User: The target is a plant small ubiquitin-related modifier (SUMO): MSATGNVGGGGPEEDKKPADQANHINLKVKGQDGNEVFFRIKRSTQMRKLMNAYCDRQSVDLNSIAFLFDGRRLRGEQTPDELEMEDGDEIDAMLHQTGGAE

The starting nanobody, numbered sequentially along its chain, is: DVQLVESGGGLVQPGGSLRLSCAASGFVLKTSASGWFRQAPGKEREFIGGIDEDRQIFYYAVSVKGRFTISRDNSKNTLYLQMNSLRPEDTAVYYCAAYKGQSFESRRDYKYWGQGTLVTVSS

Structure prediction before any mutation:
Amino acid sequence: MSATGNVGGGGPEEDKKPADQANHINLKVKGQDGNEVFFRIKRSTQMRKLMNAYCDRQSVDLNSIAFLFDGRRLRGEQTPDELEMEDGDEIDAMLHQTGGAE
Amino acid sequence: DVQLVESGGGLVQPGGSLRLSCAASGFVLKTSASGWFRQAPGKEREFIGGIDEDRQIFYYAVSVKGRFTISRDNSKNTLYLQMNSLRPEDTAVYYCAAYKGQSFESRRDYKYWGQGTLVTVSS
Repeated sequence: MSATGNVGGGGPEEDKKPADQANHINLKVKGQDGNEVFFRIKRSTQMRKLMNAYCDRQSVDLNSIAFLFDGRRLRGEQTPDELEMEDGDEIDAMLHQTGGAE
Repeated sequence: DVQLVESGGGLVQPGGSLRLSCAASGFVLKTSASGWFRQAPGKEREFIGGIDEDRQIFYYAVSVKGRFTISRDNSKNTLYLQMNSLRPEDTAVYYCAAYKGQSFESRRDYKYWGQGTLVTVSS
């Protein structure tokens, strides 16, 4: 019973994902400057997590960026399931406004 | 006393694979976001990818998308980086990092860092 070969167990060698990733989809966020960030996100996760992660990596204010999917503006409380997103879908990140008062 | 200890680095040929481990002690990885960074000689430290505390979101830099996979084994308090299809430009010191129990709002709050493990990809 020594030398446990429990390294990956050989089970998930065929593209199978761990159980905690089974409900994840891959999304790409494309900035206007051509910058791309890839996310793997659970279908029930609020898009706020993705939006915050993107803005943190780009060092921009969340309020200055509009995220669009199929031409529709995303809100932070929406989820991939509610938006009917599929694996491989793309989100556009665009400067929303730069001249607002306040 | 918090420690993050990376292991698994080494010399590998282009197209090869490596799996890096980051064992944490004195700190429970699942209580915060964590991730991997790398720094090649003469270059700035580059974010590779990260994972939130609940494993609801994984994010990757475009330079490693599709080749690198982050995972975490909570029972071993260990973060992993599986690196496939390695290229010479992946040569760098790889660092594991974790937040100190805070959200993404505190960017640059990667409070805990490992000492790094060298990965060399050479043909």

Expert: Every structure and every effect on binding described here comes from computation, not experiment.

User: The binder's Ile57, in CDR2, has no assignable contacts because the starting design lacks a reliable pose. What's I57L likely to do to binding?

Expert: Likely enhance it, making this design the current lead. Leu57 settles against the target's Phe39, Ile41, Lys49 and Leu50, where a strand meets a helix. Leucine branches farther from the backbone than isoleucine, which may suit this largely hydrophobic groove.

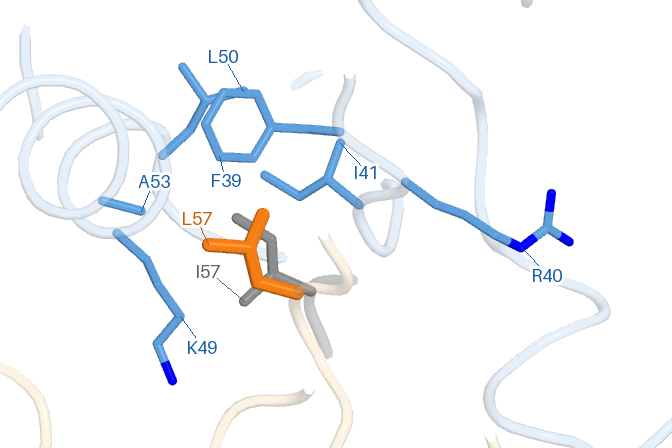
I57L near target Phe39, Ile41, Lys49 and Leu50, with the old side chain gray, the new one orange and target residues blue. Only one of the repeated predictions is pictured each time, with dashes for its possible hydrogen bonds; a bond that most other predictions lack is treated as absent in the text.

User: In CDR2, Gln56 rests against target Lys42, shares a backbone hydrogen bond with it and also hydrogen-bonds to target Thr45. In CDR3, Ser106 grazes target Asp56. Can you tell me whether Q56L/S106E damages the interface?

Expert: Yes, binding likely suffers badly, and the design has no dependable placement. Leucine may remove a useful polar contact, and glutamate may repel target Asp56, but their effects cannot be separated here.

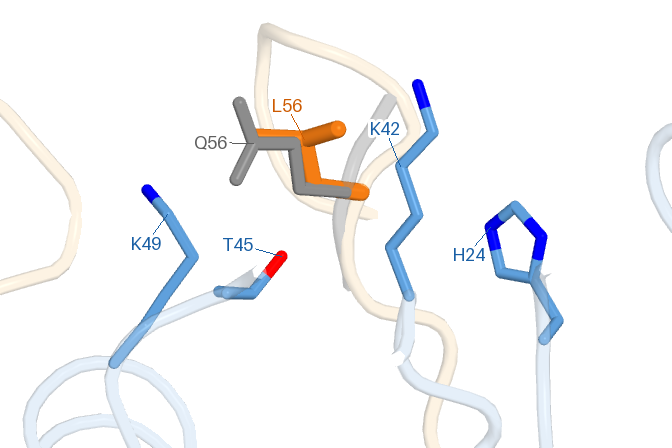
Q56L beside target His24, Lys42, Thr45 and Lys49.

User: Ala33, in CDR1, makes no consistent target contact. Might the A33I variant be expected to bind more poorly?

Expert: Yes, poorer binding is expected, and the pose becomes uncertain. The contacts don't explain this, though the added bulk could disturb the binder's own loops.

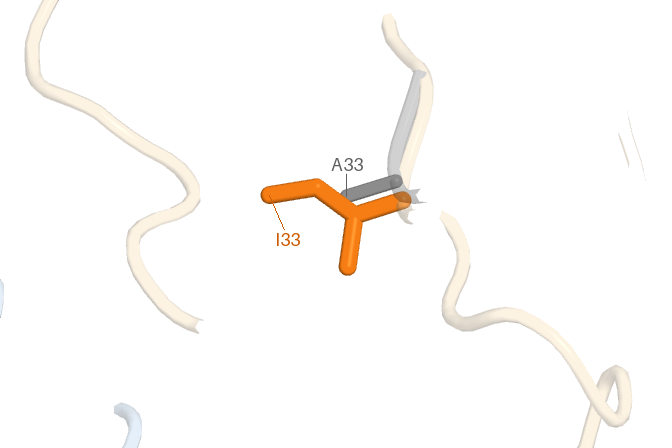
A33I, with no target residue close enough to be drawn.

User: Asp52, in CDR2, forms a salt bridge with target Lys49. Rate D52E as a modification to binding.

Expert: Harmful, most likely. No clear binding arrangement emerges. Glutamate keeps the charge but adds a methylene group, so side-chain length probably matters here.

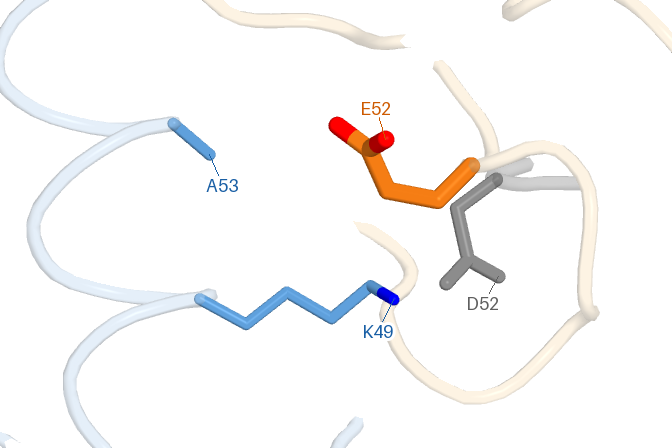
D52E near target Lys49 and Ala53.

User: The binder's Leu57 sits against target Phe39, Ile41, Lys49 and Leu50. Before I put L57V on the order sheet, does it hurt binding?

Expert: Yes, binding is predicted to suffer, and the binder no longer docks convincingly. Valine is shorter and, like the original isoleucine, branches next to the backbone, so it probably fills the groove less well.

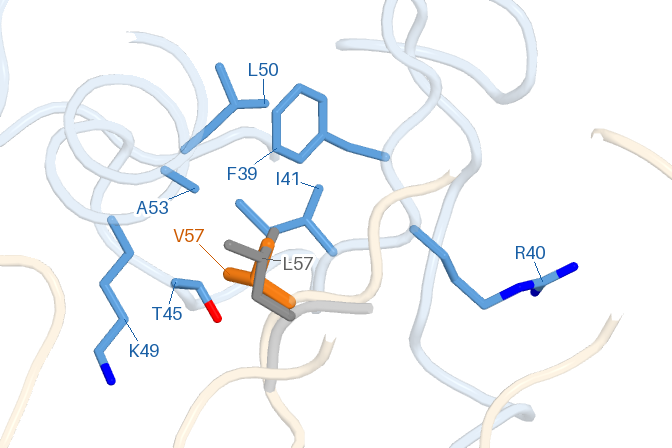
L57V among target Phe39, Ile41, Lys49 and Leu50.

User: The binder's Gln56 contacts target Lys42 and Thr45. Classify the effect of Q56M on affinity: enhancing, neutral or detrimental?

Expert: Strongly detrimental, by prediction, with no trustworthy pose. Methionine is about the size of glutamine but lacks its amide, suggesting that the site beside target Thr45 needs a polar group.

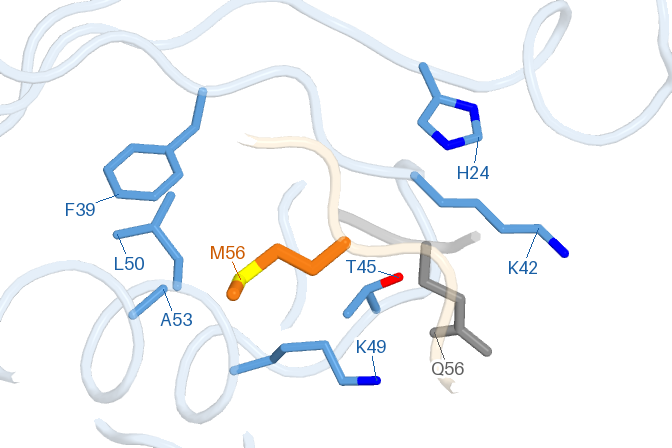
Q56M laid onto the earlier design's pose, near target Lys42, Thr45 and Lys49.

User: Back to the binder's Leu57, in the groove by target Phe39 and Leu50. What's L57Y likely to do to binding?

Expert: Likely diminish it sharply. The binder cannot be placed with confidence. Tyrosine's ring and hydroxyl may be too bulky or too polar for a space that accommodates leucine.

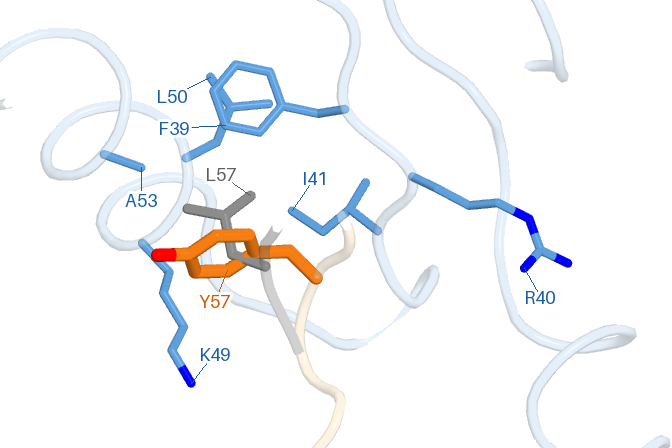
L57Y among target Phe39, Ile41, Leu50 and Ala53.

User: Given the hydrogen bonds from the binder's Gln56 to target Lys42 and Thr45, can you tell me whether Q56I damages the interface?

Expert: Yes, binding likely suffers greatly, and the pose is again unresolved. Isoleucine, like methionine and leucine, offers no good side-chain hydrogen bonding, which strengthens the inference that this position favors polarity.

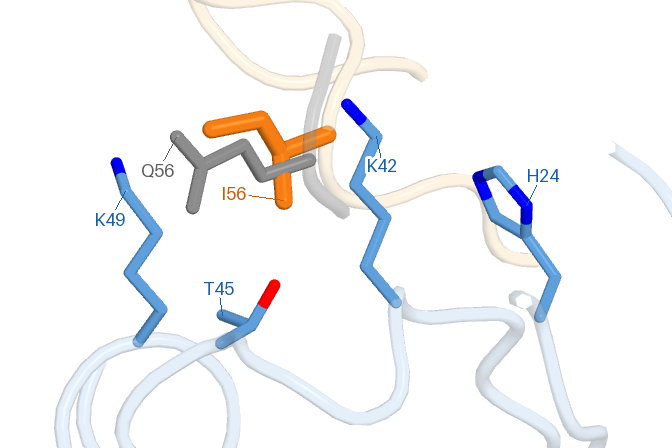
Q56I beside target His24, Lys42, Thr45 and Lys49.

User: Ser106, in CDR3, only brushes target Asp56. Might the S106G variant be expected to bind more poorly?

Expert: No, it should bind better, and it becomes the current lead, retaining I57L. Gly106 brushes the same residue, so the contacts don't explain the gain. Glycine may let the loop adopt a more comfortable backbone shape.

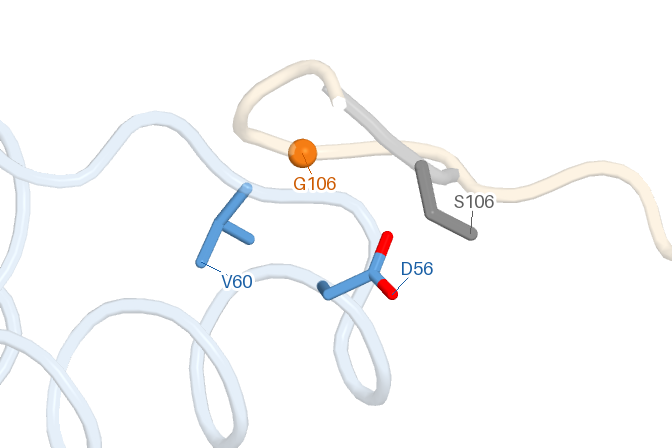
S106G near target Asp56 and Val60, with the old binder laid onto the new pose.

User: In CDR2, Leu57 occupies the groove, while Phe58 lies against target His24 and Arg40 and shares a backbone hydrogen bond with the latter. Rate L57V/F58T as a modification to binding.

Expert: Very harmful, most likely, leaving no reliable pose. L57V is already unfavorable alone and plausibly contributes, but this design does not reveal what F58T does by itself.

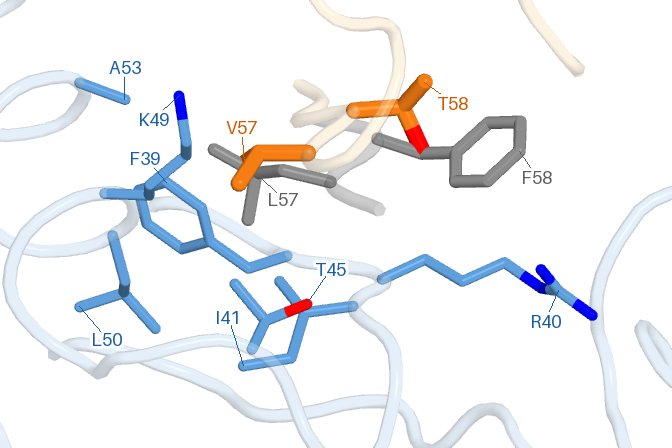
L57V/F58T near target Phe39, Arg40, Ile41 and Lys49.

User: The binder's Phe58 touches target His24 and Arg40, while Tyr99, in CDR3, has no lasting contact. Before I order F58T/Y99D, does it hurt binding?

Expert: No, it is predicted to help, and both mutations join the current lead. The pose shifts. Thr58 gives up the ring's packing but keeps the backbone hydrogen bond to target Arg40, and Asp99 makes no regular contact.

Threonine suits extended strands, so it may support this backbone pairing. The aromatic ring appears dispensable, although neither mutation can be credited alone.

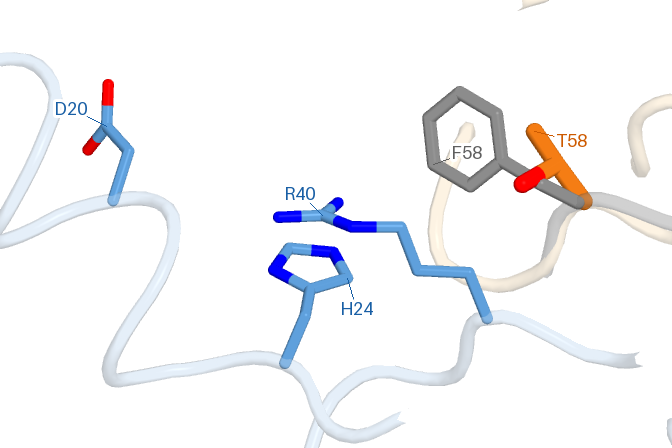
F58T near target Asp20, His24 and Arg40.

User: Ser103, in CDR3, lightly touches target Asp56. Is the effect of S103T on affinity enhancing, neutral or detrimental?

Expert: Detrimental, in the prediction. Thr103 has no persistent target contact. Its extra methyl group might alter the loop, but losing so faint a contact is a thin explanation.

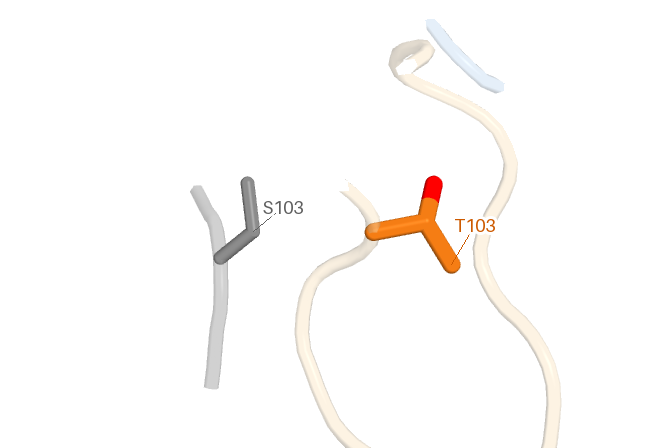
S103T, with the old binder laid onto the new pose and no target residue close enough to be drawn.

User: Also in CDR3, Phe104 grazes target Val60, and Glu105 has no stable partner on the target. What's F104D/E105T likely to do to binding?

Expert: Likely enhance it, so the current lead takes on both. Neither new residue consistently touches the target, leaving the gain unexplained by contacts. Removing an aromatic group and moving a negative charge could affect the loop indirectly, but the individual contributions are unknown.

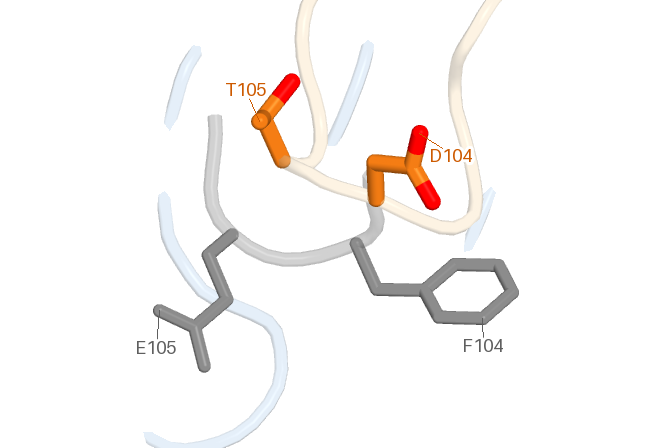
F104D/E105T, with the old binder laid onto the new pose and no target residue near enough to show.

User: The binder's Thr58 pairs with the backbone of target Arg40, and Lys100, in CDR3, lies against target Asp56 and forms a salt bridge with it. Can you tell me whether T58K/K100S damages the interface?

Expert: Yes, binding likely suffers severely, and no convincing complex emerges. Ser100 cannot make the salt bridge, while Lys58 would bring a positive charge near target Arg40. Either or both could be responsible.

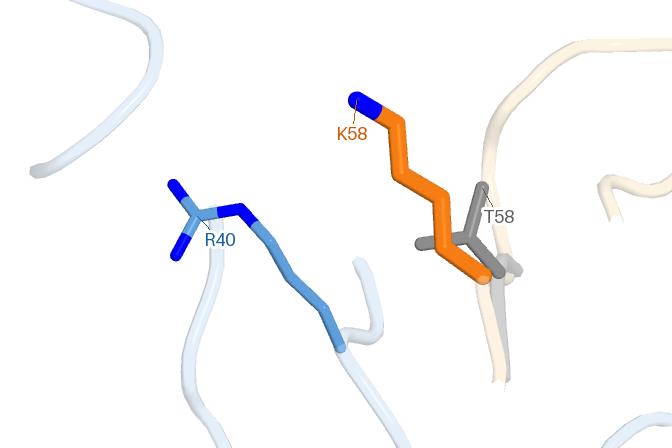
T58K beside target Arg40.

User: Arg55, in CDR2, just reaches target His24. Might the R55E variant be expected to bind more poorly?

Expert: Yes, poorer binding is expected. Glu55 still skims His24, but packing is lost elsewhere, between binder Tyr59 and target Val37 and between binder Arg108 and target Asp56. Reversing this charge may subtly reshape CDR2 and change how the binder sits.

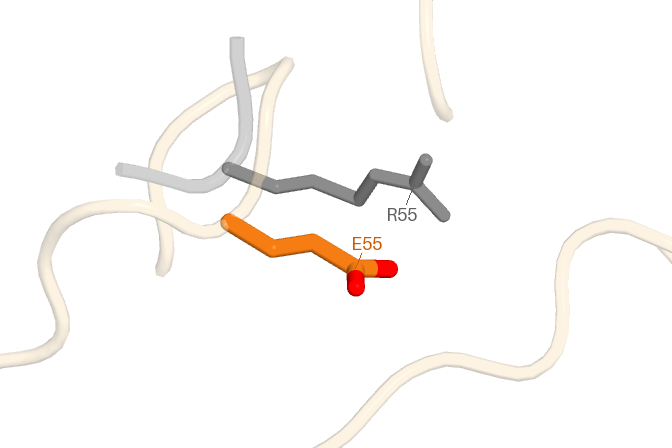
R55E, with no target residue close enough to be drawn.

User: The binder's Gln56 rests against target Lys42 and Thr45, hydrogen-bonding to both. Classify the effect of Q56D on affinity: enhancing, neutral or detrimental?

Expert: Enhancing, by prediction, and this becomes the current lead. The binder's Asp56 keeps the packing and the backbone bond to Lys42. It loses the Thr45 hydrogen bond and gains a salt bridge to target Lys49, while binder Glu53 loses its own bridge to that lysine.

The Thr45 bond therefore seems replaceable. Taken with the hydrophobic substitutions, this suggests that the position needs a polar partner on the target, and that aspartate is well placed to find one in Lys49.

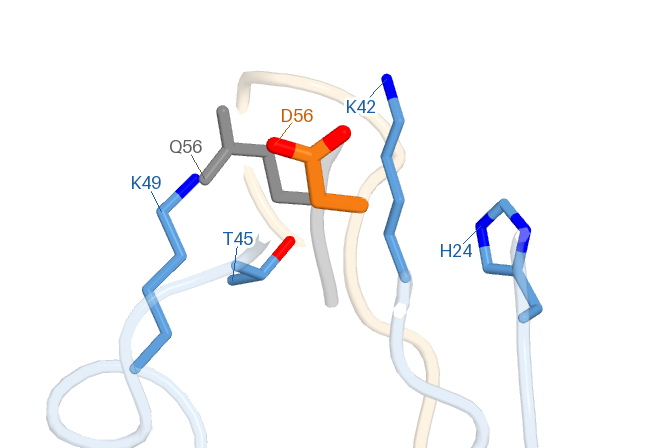
Q56D beside target His24, Lys42, Thr45 and Lys49.

User: Which design is best overall?

Expert: The one carrying Q56D/I57L/F58T/Y99D/F104D/E105T/S106G. It is predicted to bind far better than the starting nanobody, with a confidently modelled interface.

Its sequence is: DVQLVESGGGLVQPGGSLRLSCAASGFVLKTSASGWFRQAPGKEREFIGGIDEDRDLTYYAVSVKGRFTISRDNSKNTLYLQMNSLRPEDTAVYYCAADKGQSDTGRRDYKYWGQGTLVTVSS

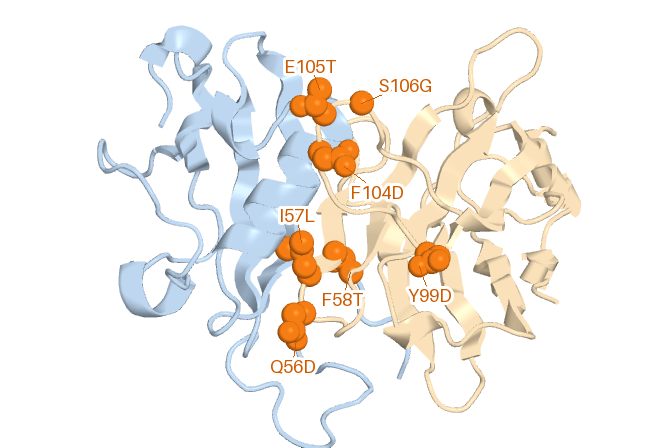
The whole final complex, with the target pale blue, the binder pale orange and side chains that differ from the start as orange spheres.

User: What does this target want from a binder?

Expert: The predictions favor a binder that runs alongside the target's strand, with backbone hydrogen bonds from binder Asp56, Thr58 and Tyr60 to target Lys42, Arg40 and Phe38, respectively. Binder position 57 favors leucine for the groove between strand and helix. Beside it, binder Tyr59 covers target Val37, Phe39 and Ala53. From the framework, Val62 and Lys65 meet target Phe38, and Phe47 meets target Arg57, although these supporting positions go untested.

Complementary charges flank that core. Short acidic side chains at binder positions 52, 54 and 56 gather around target Lys49, while the basic Lys100 and Arg108 of CDR3 pair with target Asp56.

The predictions disfavor hydrophobic residues at binder position 56, beta-branched residues or tyrosine at 57, glutamate at 52 or 55, isoleucine at 33 and threonine at 103. They also disfavor putting lysine at 58 while removing Lys100. In CDR3 they favor Gly106 and the Asp104/Thr105 pair, probably through indirect effects, since those residues have little or no contact with the target.